Interviewer: The target is a DUF2975 domain-containing protein from Sphingomonadales, possibly just one domain of it: MPIATLTQLQEKSRSLQSLFSWLFGFGCFLLFSEMAYMPLKAVVLAGPGDVDAAWQTLGRTAVNALPSLALLAALWSARTLFRVLATGEVLTAASSTALGRVGDWLIVSAIFGLVLGPFGDKFDLLGTAYFGTLVTLTALGLAIRLLGRIHALAADIAADNRQII

The starting binder is: KKKKKKKKKIKEELFDFFGPFFKDLIDKLEEELEDFLELLKELAEEDGDEEEEVFVELLSFLAKHFVPFLSVFLSDKIFFFFENFDDFFFD

Here is the predicted structure of the unmutated complex.
């Protein structure tokens, strides 16, 4: 029974690892097109009188990309979690660390949005909806980080009580 | 106005193709995550540890909220890509 369940967990972990890899790849592509298209077009097309506007556009694009980069890092951490789980390390320090990293990156993304948003045009444009989304993301990240700490305690108890065959 | 209508039709056709693809990816992620969490719950019940059972219940709750958030994030990036599609390929 436990061996059959662990084998099924490993199969699902490989499937989830693949799905998060696809999502990470698509997210990277979409962010790169957003980040590369706007600043490169502005810099290439800038005349001598427009060079200050082109640099301002590049700076705004870079600031707006930071929360999204953190979300992509969280997706990569989720992929790493399921990669570790696919090797059969369900209740180990490695899986607990990877889960905690998912929470950490979600919190970092929310912090970037909260700190950088009020100084950009997006805060005025998205107002209450933008703020509410960042509060929700912060709460989700904190809860996931807490679960990572609980998971680490469970992994210590499992290591003391038995070995997995 | 006819030129705008032709460009919008091409944009809508591409969006209609990629939209269901990303929805299918998100739906499959949700299904696989639910299956994974159910298996983890069975493992926690075999150990008889109440702390593991509470952990799995909390993780299930958070996963149910994480997937919709991810769906919104990707949809926003897909919308941005297609709004700027004309600037890449059409003057």

Where do they meet?

Designer: Two binder helices lie against a largely hydrophobic, helical surface that includes target L16, L19, L30, L140 and L147, along with the charged K12 and E34. All structures and binding effects here come from calculation rather than experiment. Each mutant is compared with the parent sequence, the best design so far, and its swaps carry forward only if it improves on that.

Interviewer: What happens with L29E and L58I in the binder?

Designer: L29 sits against target L19, F20 and L23, and L58 against target L147. The mutant is predicted to bind worse and cannot be placed reliably. Burying glutamate among hydrophobic side chains is a likely cost, though L58I may contribute.

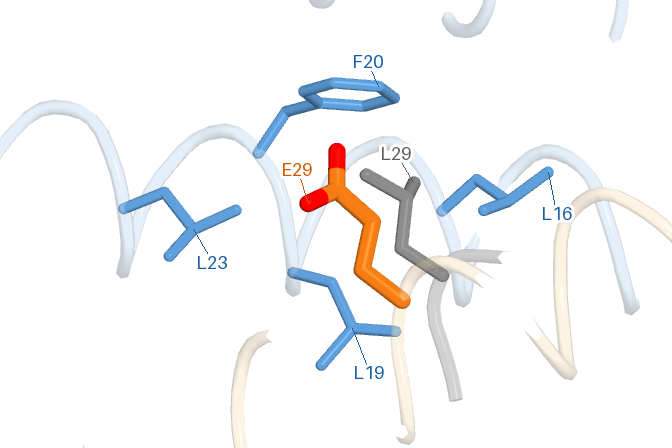
Binder swap L29E near target L16, L19, F20 and L23, with the old side chain gray, the new one orange and target residues blue. These views use one predicted model apiece and draw its polar contacts as dashes; only those that persist from model to model count as bonds in the text.

Interviewer: And K77I?

Designer: K77, in the second helix, touches target L30 and forms a salt bridge with target E34. Predicted affinity decreases. There is no trustworthy structure to inspect, but isoleucine cannot pair with glutamate, which suggests the charge matters.

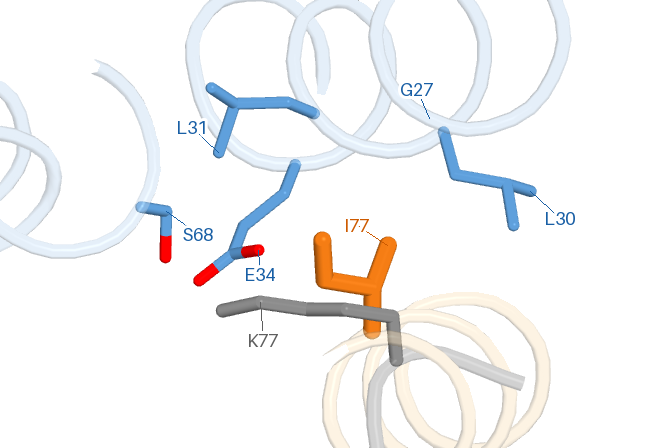
Binder swap K77I near target L30, E34 and S68.

Interviewer: What about F22I with E52M?

Designer: F22 rests on target F26, while E52 only grazes target L91. The calculation shows little change. I22 still meets target F26 and M52 finds no lasting partner, so that contact seems not to need a binder ring.

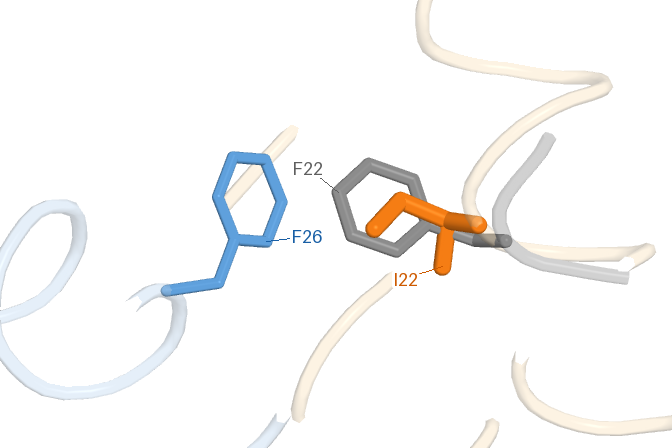
Binder swap F22I beside target F26.

Interviewer: What does E42R do?

Designer: E42, in the first helix, brushes target T5. Predicted affinity stays about the same. Arginine brushes target Q8 instead, probably too peripheral a contact for the reversed charge to matter.

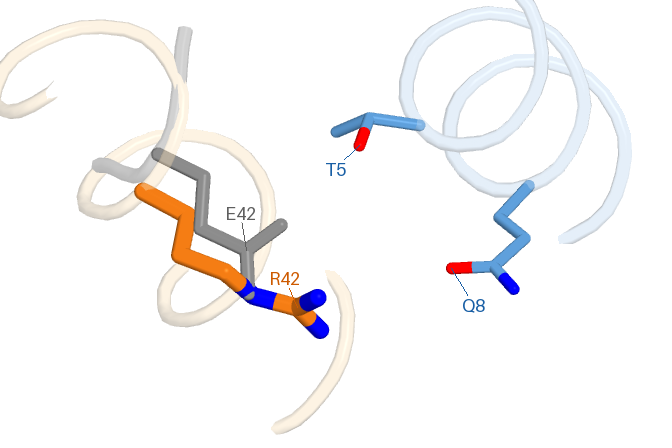
Binder swap E42R near target T5 and Q8.

Interviewer: And D47A?

Designer: D47, in the same helix, has no persistent target contact. The swap is neither favored nor disfavored by the calculation. Alanine has none either, which likely explains it.

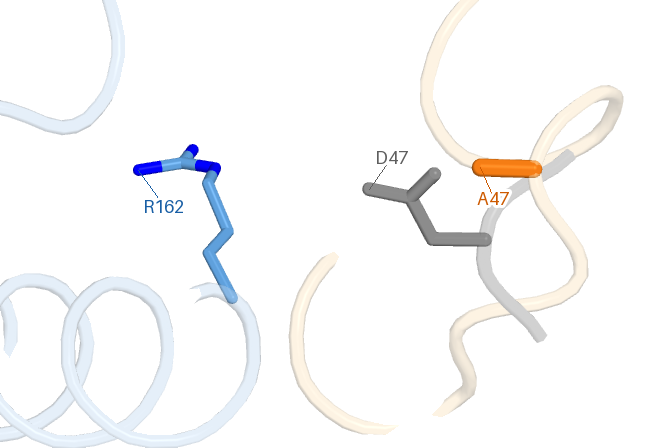
Binder swap D47A with target R162.

Interviewer: How does F69V fare?

Designer: F69, in the second helix, lies against target T133 and L137. The mutant is predicted to bind about as well. Valine keeps target L137; elsewhere, binder E46 reaches target P2 and binder D76 forms a salt bridge with target K122. The ring may be dispensable, or those gains may offset its loss.

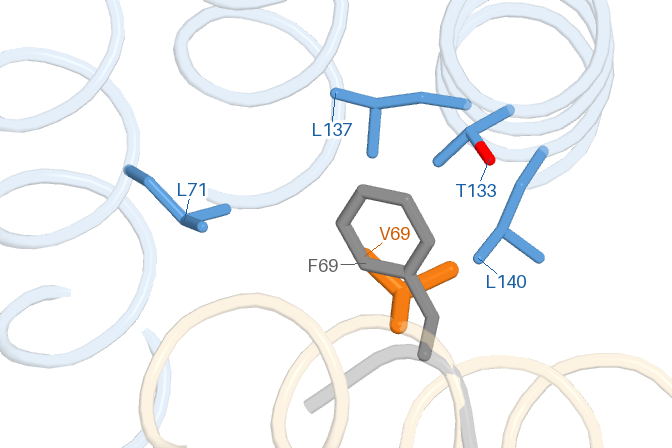
Binder swap F69V near target T133, L137 and L140.

Interviewer: What about K28M, L33I and K77L together?

Designer: K28 touches target L19, L33 touches target L16, and K77 meets target L30 and E34. This mutant is disfavored by the calculation, and its placement is uncertain. Losing the salt bridge would fit the K77I result, but the other swaps could share the blame.

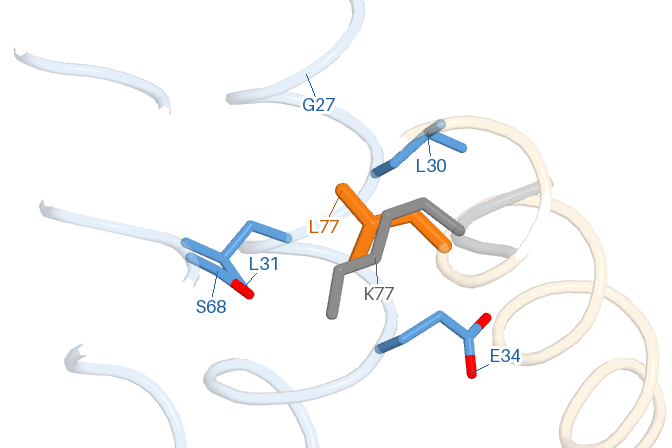
Binder swap K77L near target L30, E34 and S68.

Interviewer: And L43M?

Designer: L43, in the first helix, makes glancing contact with target L9. Predicted affinity hardly moves. Methionine skims target T5, apparently trading one marginal contact for another.

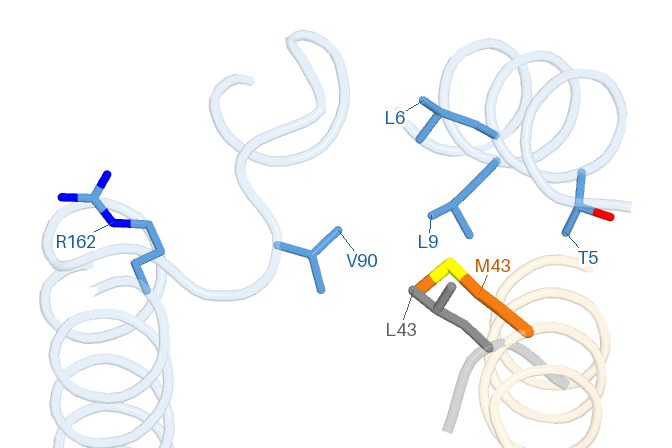
Binder swap L43M near target T5, L6 and L9.

Interviewer: What comes of F66S with L70V?

Designer: In the second helix, F66 nestles against target L106 and L140, and L70 against target L75. The calculation rates the mutant about level with the parent sequence. S66 just reaches target L140 and I144, and V70 shifts to target L23. Binder F69 gains target L140 and binder F73 gains target L72, so neighboring rings may compensate.

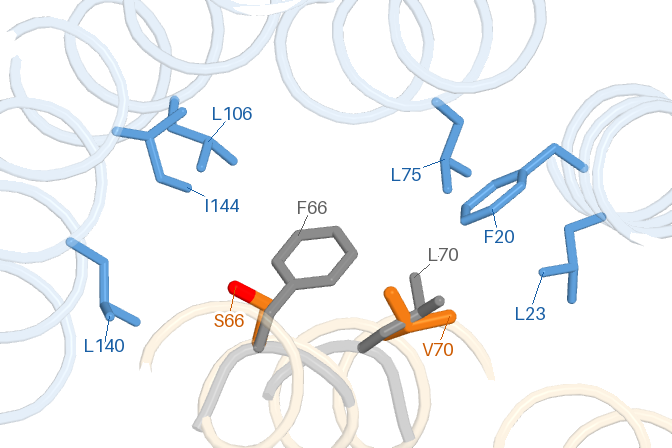
Binder swaps F66S and L70V near target L23, L75, L106 and L140.

Interviewer: And E32I, F55L and K77F?

Designer: E32 pairs with target K12 and touches target L16 and L19. F55 meets target L147 and H151, and K77 pairs with target E34. The mutant is predicted to bind far worse, with no dependable arrangement on the target. Removing salt bridges from both helices could explain the large drop, though no swap is isolated.

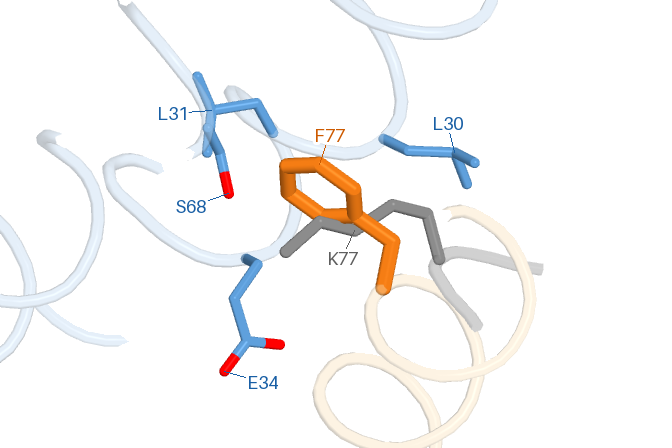
Binder swap K77F near target L30, E34 and S68.

Interviewer: What does L59A do?

Designer: L59, in the second helix, leans on target L147. Predicted affinity increases, so L59A enters the parent sequence. Alanine only grazes that leucine. The contacts don't explain the gain, though relief of crowding is possible.

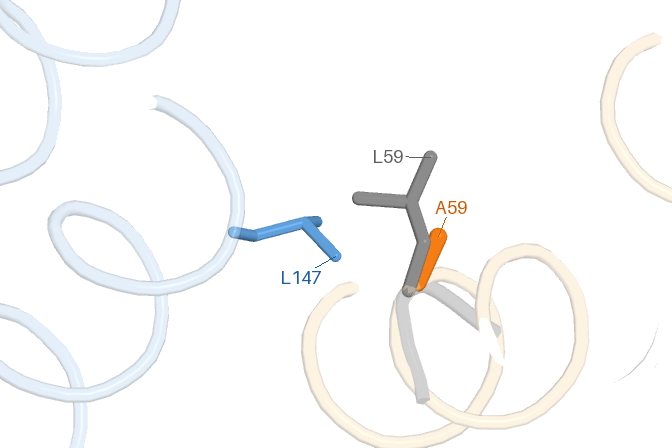
Binder swap L59A beside target L147.

Interviewer: And K6V?

Designer: K6, early in the first helix, has no regular target partner. Predicted binding is essentially unchanged. Valine also stays clear, and a new contact between binder L33 and target F82 brings no evident benefit.

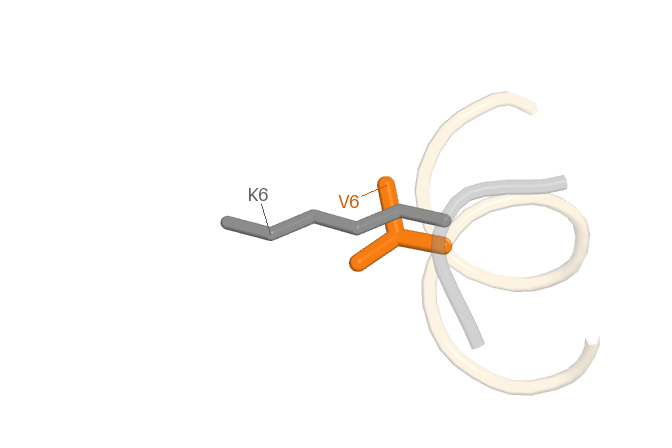
Binder swap K6V, with no target residue close enough to draw.

Interviewer: How about D76N with F88L?

Designer: D76 makes no sustained target contact, while F88 touches target S33 and Y37. The calculation has no real preference. N76 stays free and L88 keeps both partners, so leucine seems adequate there. Binder L33 gains target F82, while binder L29 loses target L23.

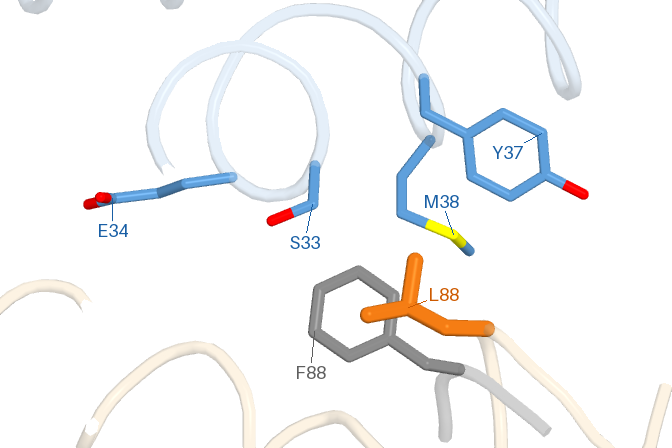
Binder swap F88L near target S33 and Y37.

Interviewer: What happens with F55Y and L70I?

Designer: F55 lies against target L147, I150 and H151, and L70 against target L75. The pair is favored by the calculation, and both carry forward. Those contacts persist, and the tyrosine adds a hydrogen bond to target H151. Binder L33, F66 and F69 gain target F82, V102 and T136, respectively. Binder L29 loses target L23, and binder K77 no longer sits near the like charge of target K122. The hydrogen bond is a plausible contributor, but neither swap can take sole credit.

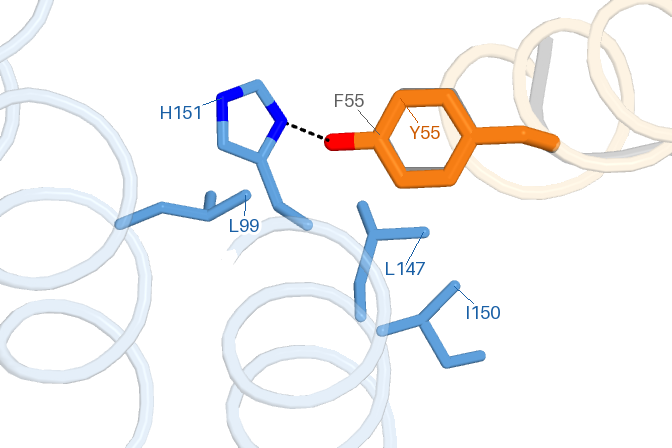
Binder swap F55Y near target L147, I150 and H151.

Interviewer: And L40M with F69Y?

Designer: L40 touches target L9, and F69 now meets target T136, L137 and L140. Predicted affinity holds roughly steady. M40 keeps its partner, and Y69 rests on target T133 and L137. As with valine, position 69 appears tolerant while it reaches target L137.

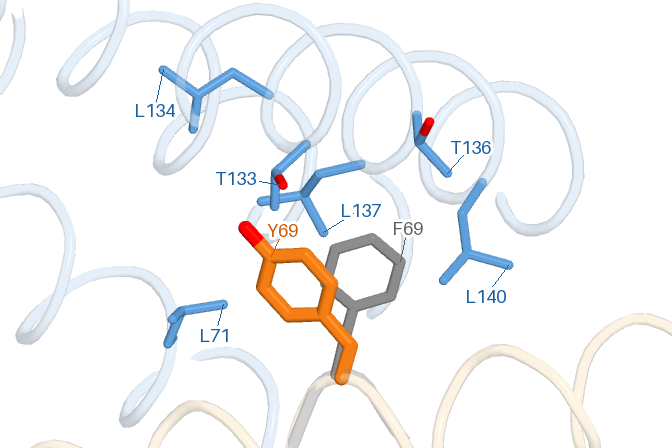
Binder swap F69Y near target T133, T136, L137 and L140.

Interviewer: What about L62F, F73I and D87N?

Designer: L62 fits among target L140, A143, I144 and L147, and F73 covers target S68, L71 and L72. D87 touches target M38 and has a backbone hydrogen bond with target K41. Predicted affinity decreases. N87 keeps its contacts, but F62 loses target I144 and I73 retains only target L71. Despite some gains elsewhere, binder L33, L58 and F81 lose target F82, L147 and L30, respectively. A poorer fit at 62 or 73 may unsettle the wider interface.

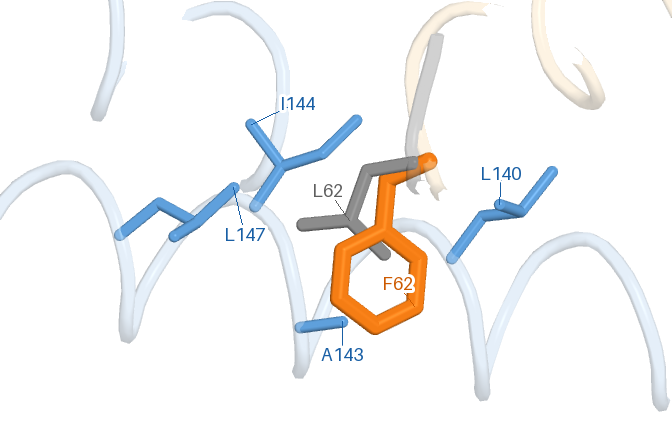
Binder swap L62F near target L140, A143, I144 and L147.

Interviewer: And F22L, L39I and F80I?

Designer: F22 meets target F26, L39 meets target Q8 and L9, and F80 meets target E34. The mutant is predicted to bind better and becomes the parent sequence. I39 and I80 keep those partners, while L22 only skims target L23 and F26. Binder F18 and F21 now reach target F29 and F26, respectively, and binder F89 gains a backbone hydrogen bond with target K41. Smaller side chains may let neighbors settle closer, but the credit belongs to the set.

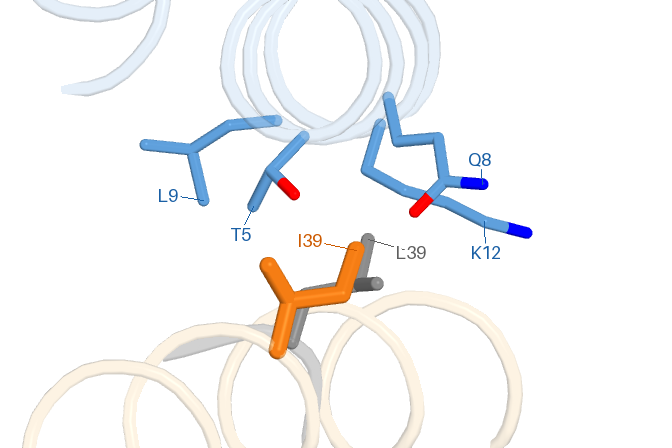
Binder swap L39I near target Q8, L9 and K12.

Interviewer: How do P20G and K28Q fare?

Designer: In the first helix, P20 has no consistent target contact and K28 lies along target L19. Predicted binding is similar, so the parent sequence stays. G20 remains free and Q28 keeps target L19, suggesting that contact needs no charge. Binder F18 gains target L30, while some contacts with target K12 and K41 disappear.

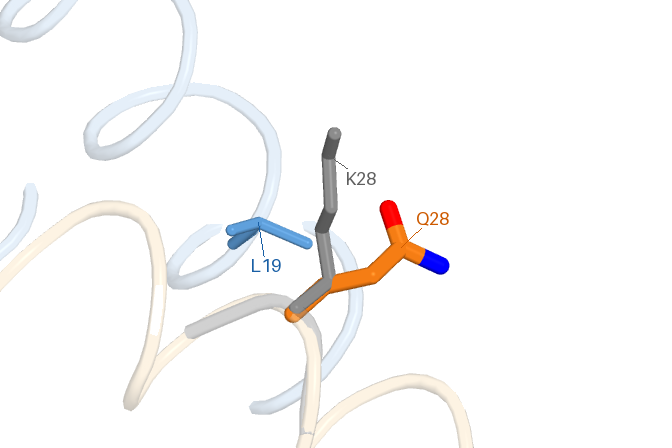
Binder swap K28Q beside target L19.

Interviewer: Which design comes out best overall?

Designer: It carries F22L, L39I, F55Y, L59A, L70I and F80I, has a confidently modelled interface, and is predicted to bind far better than the start: KKKKKKKKKIKEELFDFFGPFLKDLIDKLEEELEDFLEILKELAEEDGDEEEEVYVELASFLAKHFVPFISVFLSDKIFIFFENFDDFFFD

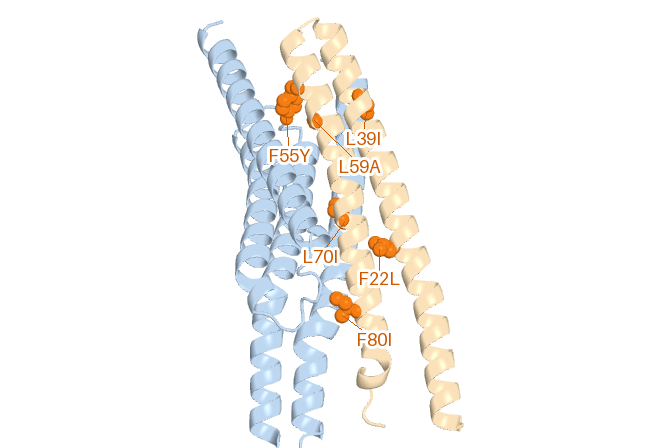
The whole final complex, with the target pale blue, the binder pale orange and side chains that differ from the start as orange spheres.

Interviewer: So what does this target want from a binder?

Designer: The predictions favor a broad hydrophobic face with specific charge pairs. On the first helix, binder L29, L33, F36 and I39 cover the patch around target L9, L16, L19 and F82. Acidic binder E32 and D35 pair with target K12, and aromatic binder F18 and F21 meet target F26.

On the second helix, the favored design keeps lysine at 77 for target E34, leucine at 62 for target L140 and I144, and phenylalanine at 73 for target L71 and L72. Binder I78 and F81 cover target L30. Beside target L147, small alanine is preferred to leucine at 59, and tyrosine at 55 offers a hydrogen bond to target H151. Positions 69 and 88 appear more forgiving.

The predictions argue most directly against replacing binder K77 with a hydrophobic residue. Combined swaps also caution against adding charge at 29, removing it at 32, or enlarging 62 while shrinking 73. More hydrophobic bulk is not favored in itself: each side chain needs to suit the shape and charge of the patch it faces.